# Fitting a helical minibinder to a hydrophobic site

The site considered here, on the Metanogen output domain-containing protein from a Chloroflexota bacterium, poses a problem of fit. Its helices present mostly aromatic and aliphatic side chains, with a few charges among them. A binder must shield these greasy groups from water without leaving gaps or causing clashes. All structures and binding outcomes below come from computation, not measurement.

Target sequence: MAELNIPKVELQEAIQLALATWGQMCDASFQALADRFGAEEAIEILRPHLEKVGEPAPIFAEMMGITGNDATTIASLFCLYEQEVLKVEGKVTEASPDRVVKESYQCPFQSLSPGFCQAFTLVAEGMGKAINPEYKITTTKMMTAGDSHCEWIIEKK

The starting binder, with 67 residues and two helices: MDKELKKLFKENAPIVKVLLRLIEKELEEFIENSDDKNDKIDKFAIFFMIHMLRDFSDFLEELIKKD

In silico complex, binder last:
Amino acid sequence: MAELNIPKVELQEAIQLALATWGQMCDASFQALADRFGAEEAIEILRPHLEKVGEPAPIFAEMMGITGNDATTIASLFCLYEQEVLKVEGKVTEASPDRVVKESYQCPFQSLSPGFCQAFTLVAEGMGKAINPEYKITTTKMMTAGDSHCEWIIEKK
Amino acid sequence: MDKELKKLFKENAPIVKVLLRLIEKELEEFIENSDDKNDKIDKFAIFFMIHMLRDFSDFLEELIKKD
Repeated sequence: MAELNIPKVELQEAIQLALATWGQMCDASFQALADRFGAEEAIEILRPHLEKVGEPAPIFAEMMGITGNDATTIASLFCLYEQEVLKVEGKVTEASPDRVVKESYQCPFQSLSPGFCQAFTLVAEGMGKAINPEYKITTTKMMTAGDSHCEWIIEKK
Repeated sequence: MDKELKKLFKENAPIVKVLLRLIEKELEEFIENSDDKNDKIDKFAIFFMIHMLRDFSDFLEELIKKD
């Protein structure tokens, strides 16, 4: 009797498969909405839901021992998320309580639409708001838009 | 929202629920086998993925309900 050889997926591979699948489905949803209503309206439809993804950020920060509520606090959680979930390497180029600038050298969604990158920044906005709404997060460079690397800035409003 | 968009979202919602169930099962297995100290980062990643999938599943359900 023949047996099927179904390989076991390692935990990190399972996380990456789930992330890729989520990204593809979210991008497909964004594109379908953008085709009907335009990109700006598609982002506004997605905004409350993608920002809600970020709502547990204070719980995750506490879990990981990240304390405070300034730009360095928010950035520490973002860097941890990029490093351990997205597997993105990068470099912090400026860091103070009022402002953090970081370069990111991989994009896990590089094959998806540039509009999805803009929608995905809503997750980051939700995370920052949940920790301290006095700060804003801006993506200033995107590899999906042709830049050599991604760049985000967390700064006091 | 037009009929084509609702059909697309109805087709995707069950897929997201299956993915959510699979990731939750991986979490259960990980917790059963976990020693703890270095597992905090893996727990962070798993919980975050579960939350993302739950939120997306809820999003699709809300879009399907709206007229």

Each variant is made from, and compared with, the working design, meaning the best binder so far. Mutations always refer to the binder.

## 1. M52S

M52, on binder helix 2, rests against target W22 and V53. With serine there, the model finds binding far less likely and cannot place the binder confidently. A small polar side chain probably leaves this hydrophobic patch uncovered. The starting design stays.

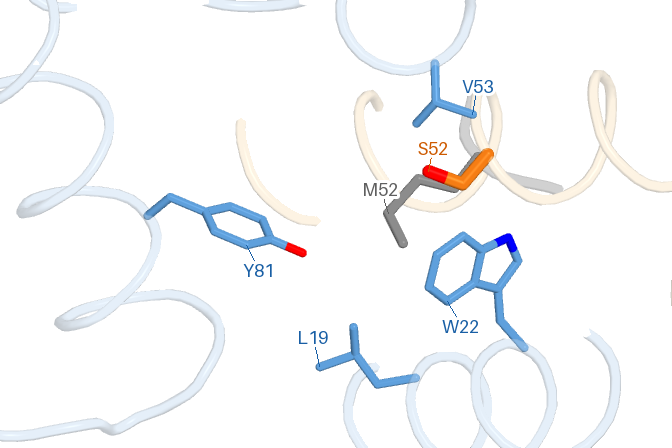
M52S near target L19, W22, V53 and Y81, with the old side chain gray, the new one orange and target residues blue. In every panel, a dashed line is a polar contact in that particular model; a bond that most other predictions lack is treated as absent in the text.

## 2. H51F

H51, on helix 2, touches target V53 and P56 and hydrogen-bonds to the backbone of K52 and V53. The variant is more likely to bind, by the model, and becomes the working design. F51 gives up the hydrogen bonds and lies against all three residues, suggesting that nonpolar contact more than compensates.

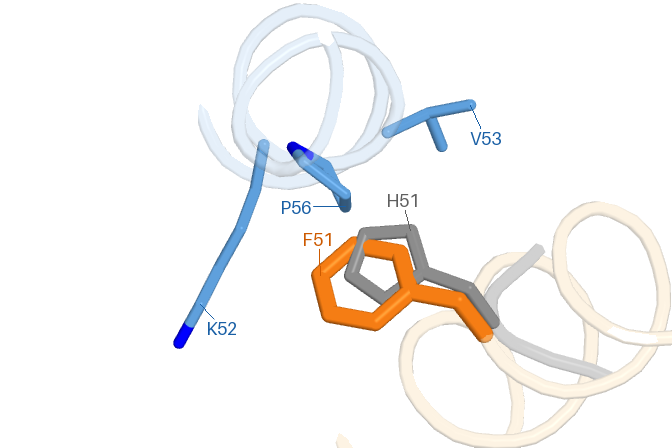
H51F beside target K52, V53 and P56.

## 3. F56T and L63I

On helix 2, F56 covers target W22, M25, C26 and H49, while L63 grazes target I45. Predicted binding becomes far less likely, with no reliable pose, and both mutations are dropped. Threonine probably cannot replace the broad ring, though its effect is not isolated.

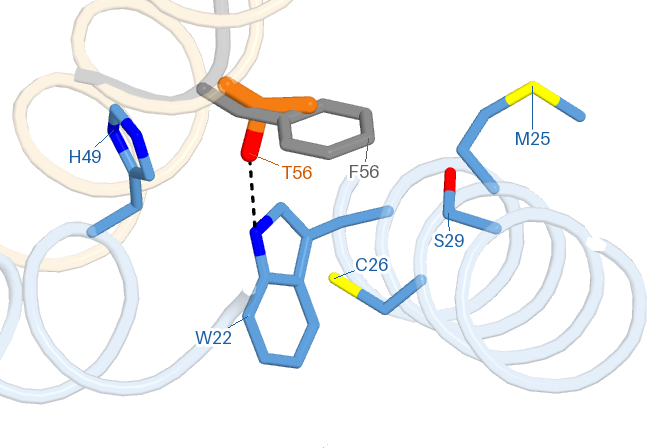
F56T among target W22, M25, C26, S29 and H49.

## 4. D2Y, K43A and F48M

D2, in the opening loop, and K43, on helix 2, only brush target R36 and M63, respectively. F48 sits against target V53, F60 and Y81. The model rates this variant much less likely to bind, and it is discarded. No dependable complex emerges; lost aromatic packing at position 48 is one plausible cause.

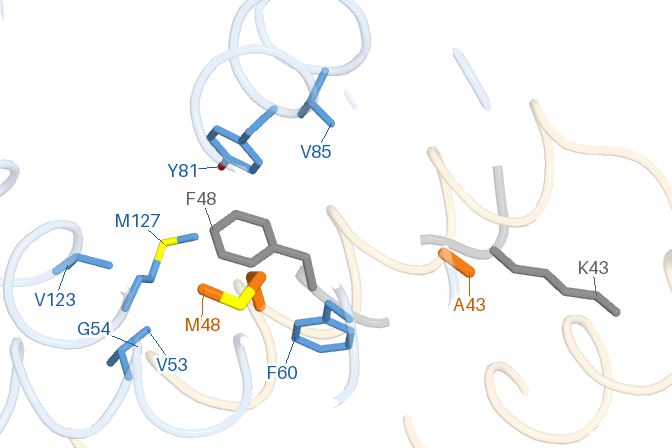
F48M and K43A, with target residues including V53, F60, Y81 and V85.

## 5. I46L, L53V and F59M

Along helix 2, I46 meets target L11, L53 meets target W22, and F59 lies on target I45, L46 and H49. The computed likelihood of binding falls sharply, so the working design stands. The binder has no convincing placement although all three replacements are hydrophobic, which suggests that shape matters too.

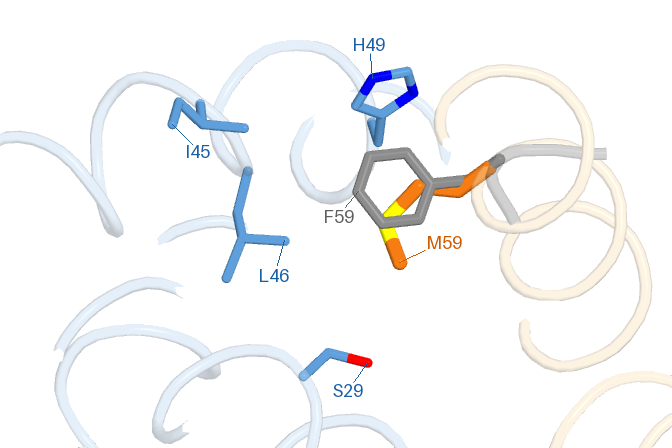
F59M near target S29, I45, L46 and H49.

## 6. L8D, I23T and F44L

On helix 1, L8 skims target A28 and A32, and I23 touches target A18. On helix 2, F44 nestles among target F60, M63, M64, L80, Y81 and V85. This combination is far less likely to bind, by the model, and is rejected. Its pose is uncertain, and either the smaller residue at 44 or the added polarity on helix 1 could be responsible.

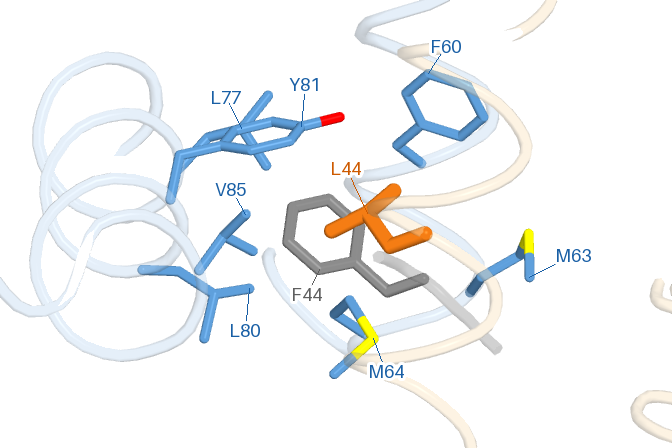
F44L amid target F60, M63, M64, L77, L80, Y81 and V85.

## 7. V16M and K66R

V16, on helix 1, contacts target M25, while K66, in the binder's tail, has no lasting partner. Binding is predicted to be more likely, and both mutations are kept. M16 still meets target M25, now joined by binder L19 and L20, and R66 stays free. Better coverage of that methionine may explain the gain, though neither mutation is tested alone.

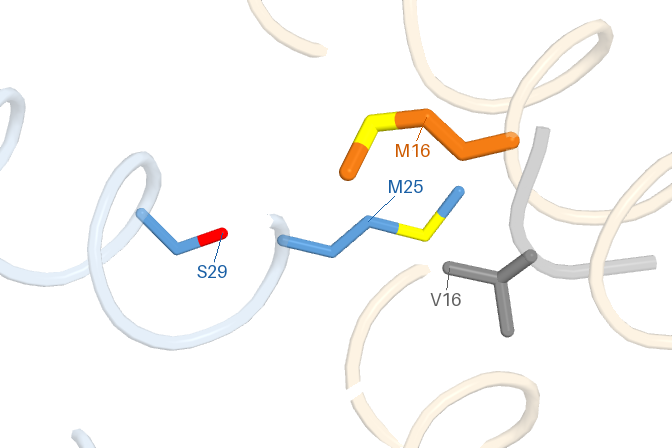
V16M near target M25 and S29, with the old binder laid onto the new pose.

## 8. L19Y and F51W

Binder L19, on helix 1, touches target T21 and M25; F51 lies on target K52, V53 and P56. The model finds binding about as likely as before, and neither mutation is kept. Y19 retains only target M25, while W51 keeps its neighbors and adds hydrogen bonds to the target backbone. These changes may be minor, or may cancel.

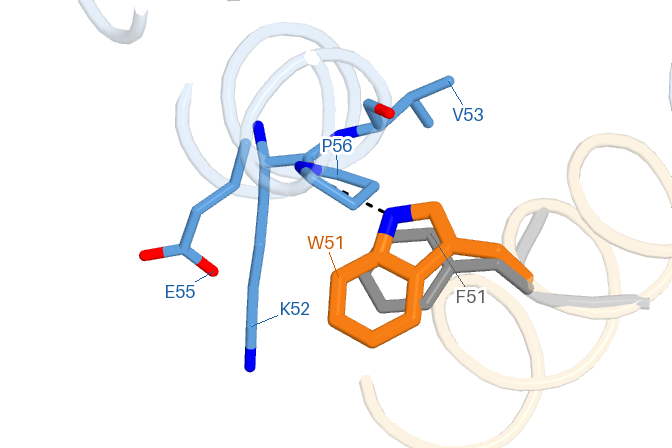
F51W beside target K52, V53, E55 and P56.

## 9. K40E and D55Q

On helix 2, K40 leans on target M64, while D55 forms a hydrogen bond with target H49 and a salt bridge with target K52. The predicted chance of binding is about the same, leaving the working design in place. E40 only grazes target M63 and M64, and Q55 trades the polar links for contact with target V53. New contacts elsewhere, with target W22 and S29, may offset the losses.

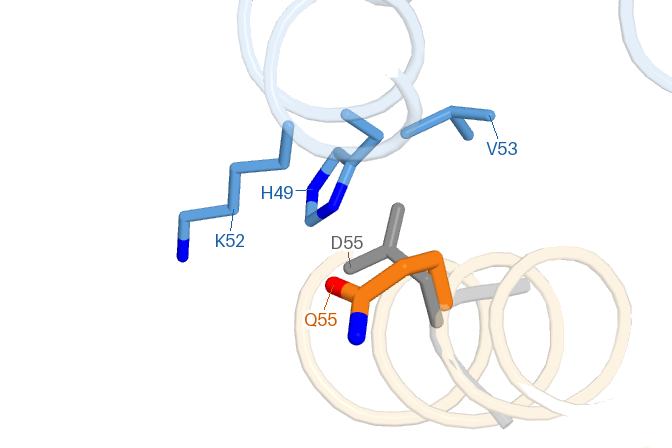
D55Q near target H49, K52 and V53.

## 10. N12Y

N12, on helix 1, makes no consistent target contact. By the model, tyrosine leaves the binder about equally likely to bind, so it is not adopted. Y12 reaches target M25 and A28, but binder M49 and F59 lose target V85 and I45, respectively. Added contact in one place evidently need not improve the whole interface.

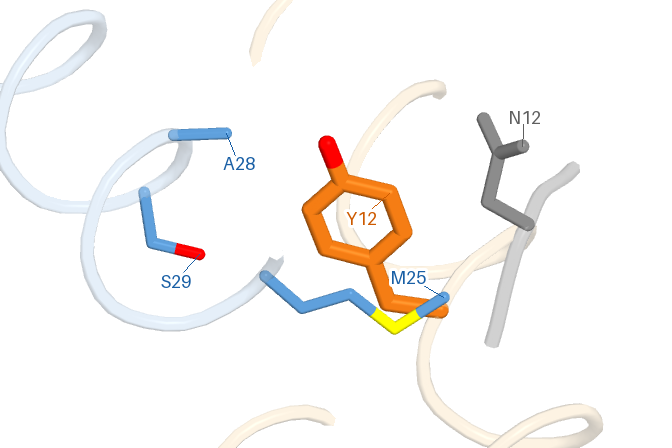
N12Y near target M25, A28 and S29, with the old binder overlaid on the new pose.

## 11. F9Y, I41V and K43R

F9, on helix 1, covers target S29, A32 and L33. On helix 2, I41 touches target E84 and K43 brushes target M63. The variant is less likely to bind in the model and is set aside. Y9 hydrogen-bonds to the backbone of target S29 but loses A32 and L33, while V41 and R43 keep the old contacts. The hydroxyl may pull the ring off its nonpolar seat.

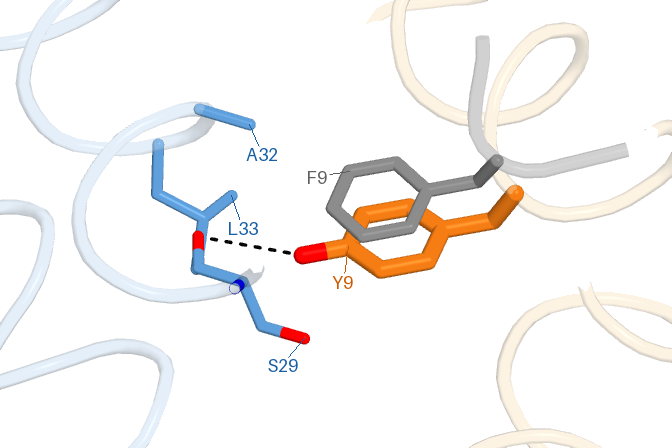
F9Y beside target S29, A32 and L33.

## 12. A45F and F51M

A45, on helix 2, lightly touches target I15, E84 and V85; F51 rests on target K52, V53 and P56. Modelled binding becomes much less likely, and the pair is dropped. With no trustworthy pose, the cause is unclear: F45 may crowd a tight space, or the ring at 51 may be missed.

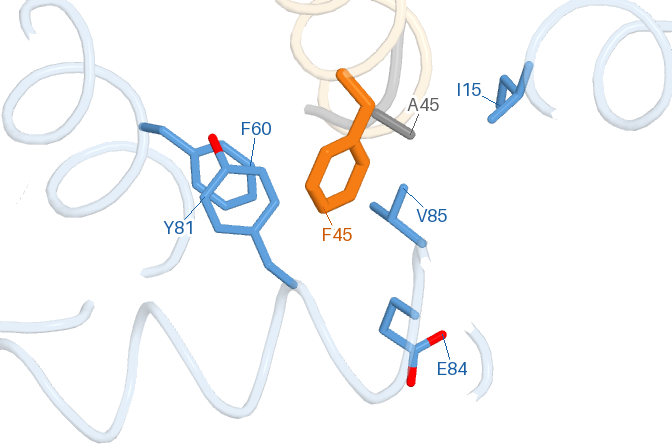
A45F among target I15, F60, Y81, E84 and V85.

## 13. I41Y, A45F and M49I

On helix 2, I41 meets target E84, A45 skims target I15, E84 and V85, and M49 contacts target A18, L19 and V85. The model judges binding far less likely and settles on no clear pose, so nothing carries forward. Both variants containing A45F fare badly, which hints at crowding without proving it.

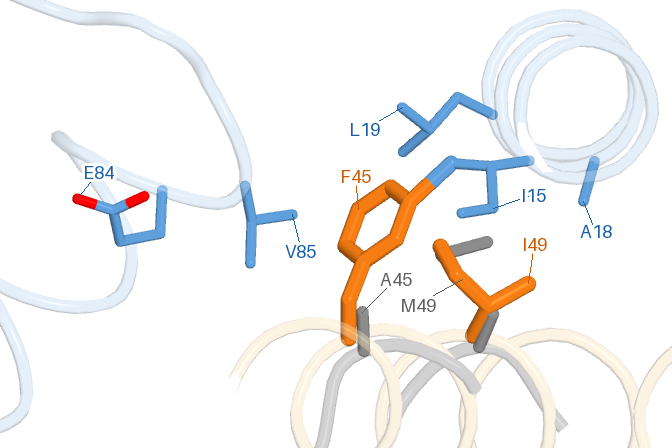
M49I and A45F near target I15, A18, L19, E84 and V85.

## 14. N12Y and M52L

N12 lacks a steady partner, and M52 lies against target W22 and V53. Together the mutations make predicted binding more likely, giving a new working design. Y12 reaches target M25 and A28, and L52 keeps the methionine's partners. Because N12Y alone changes little, the gain points to M52L, by itself or with Y12. Leucine may fill the same space with less flexibility to lose.

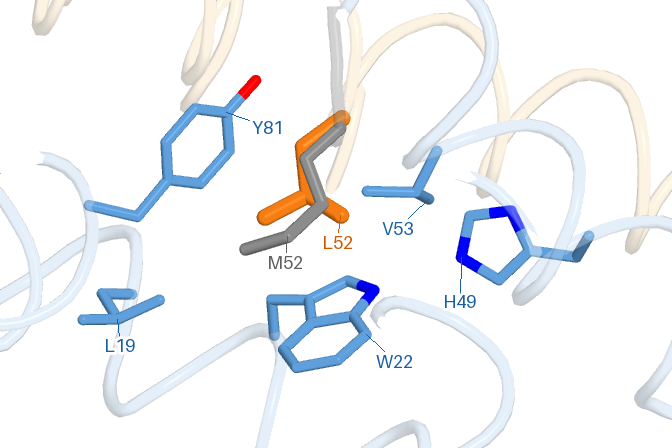
M52L among target L19, W22, H49, V53 and Y81.

## 15. I23F, E26K and S57K

On helix 1, I23 contacts target A14, I15 and A18, and E26 touches target L11. S57, on helix 2, has no stable contact. This variant is more likely to bind, according to the model, and all three mutations carry forward. F23 covers the same patch, K26 keeps target L11 and adds a hydrogen bond to the backbone of V9, and K57 remains free. The larger ring and the new bond could both contribute.

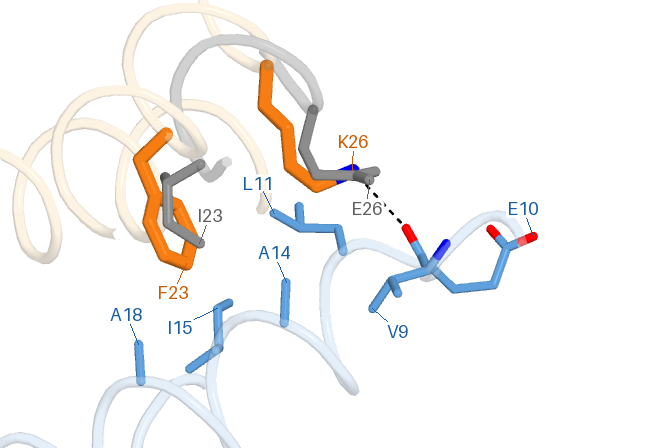
I23F and E26K near target V9, E10, L11, A14, I15 and A18.

## 16. F23A, K43R and L52A

F23 covers target A14, I15 and A18, K43 grazes target M63, and L52 meets target W22 and V53. The computed likelihood of binding drops, and the variant is rejected. A23 touches target A18 and T21, while R43 and A52 keep the old partners. The two alanines probably bury less hydrophobic surface, even where contact persists.

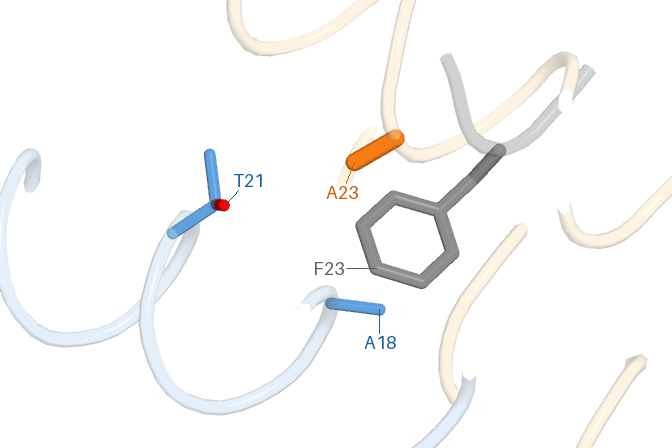
F23A near target A18 and T21, with the old binder superimposed on the new pose.

## The resulting design

Variant 15 is the best overall and, by the model, far more likely to bind than the start. It carries N12Y, V16M, I23F, E26K, H51F, M52L, S57K and K66R.

Final sequence: MDKELKKLFKEYAPIMKVLLRLFEKKLEEFIENSDDKNDKIDKFAIFFMIFLLRDFKDFLEELIKRD

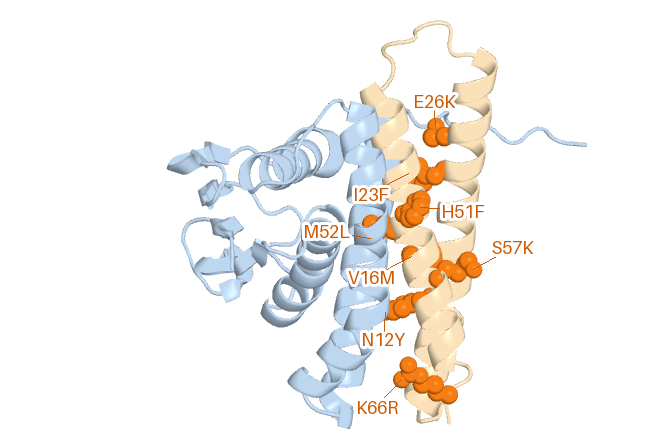
The final complex, with the target pale blue, the binder pale orange and side chains that differ from the start as orange spheres.

## What this target wants

The predictions favor a closely fitted hydrophobic face on binder helix 2. Phenylalanines at 44, 47 and 48 cover the region around target F60 and Y81, while binder F56 covers target W22 and M25, and binder F59 covers target I45 and L46. Position 51 favors a large aromatic ring, and position 52 a substantial nonpolar side chain such as leucine.

On helix 1, the favored design sets F9 against target L33, Y12 and M16 around target M25 and W22, and F23 over target A14, I15 and A18. Polar links sit at the edges, where binder D2 and E4 pair with target R36 and binder K26 reaches the target backbone.

The predictions argue most directly against a small polar residue at binder position 52. More tentatively, since these mutations come in groups, they discourage removing the rings at 23, 44, 48, 56 and 59, adding a hydroxyl at 9, or putting a bulky residue at 45.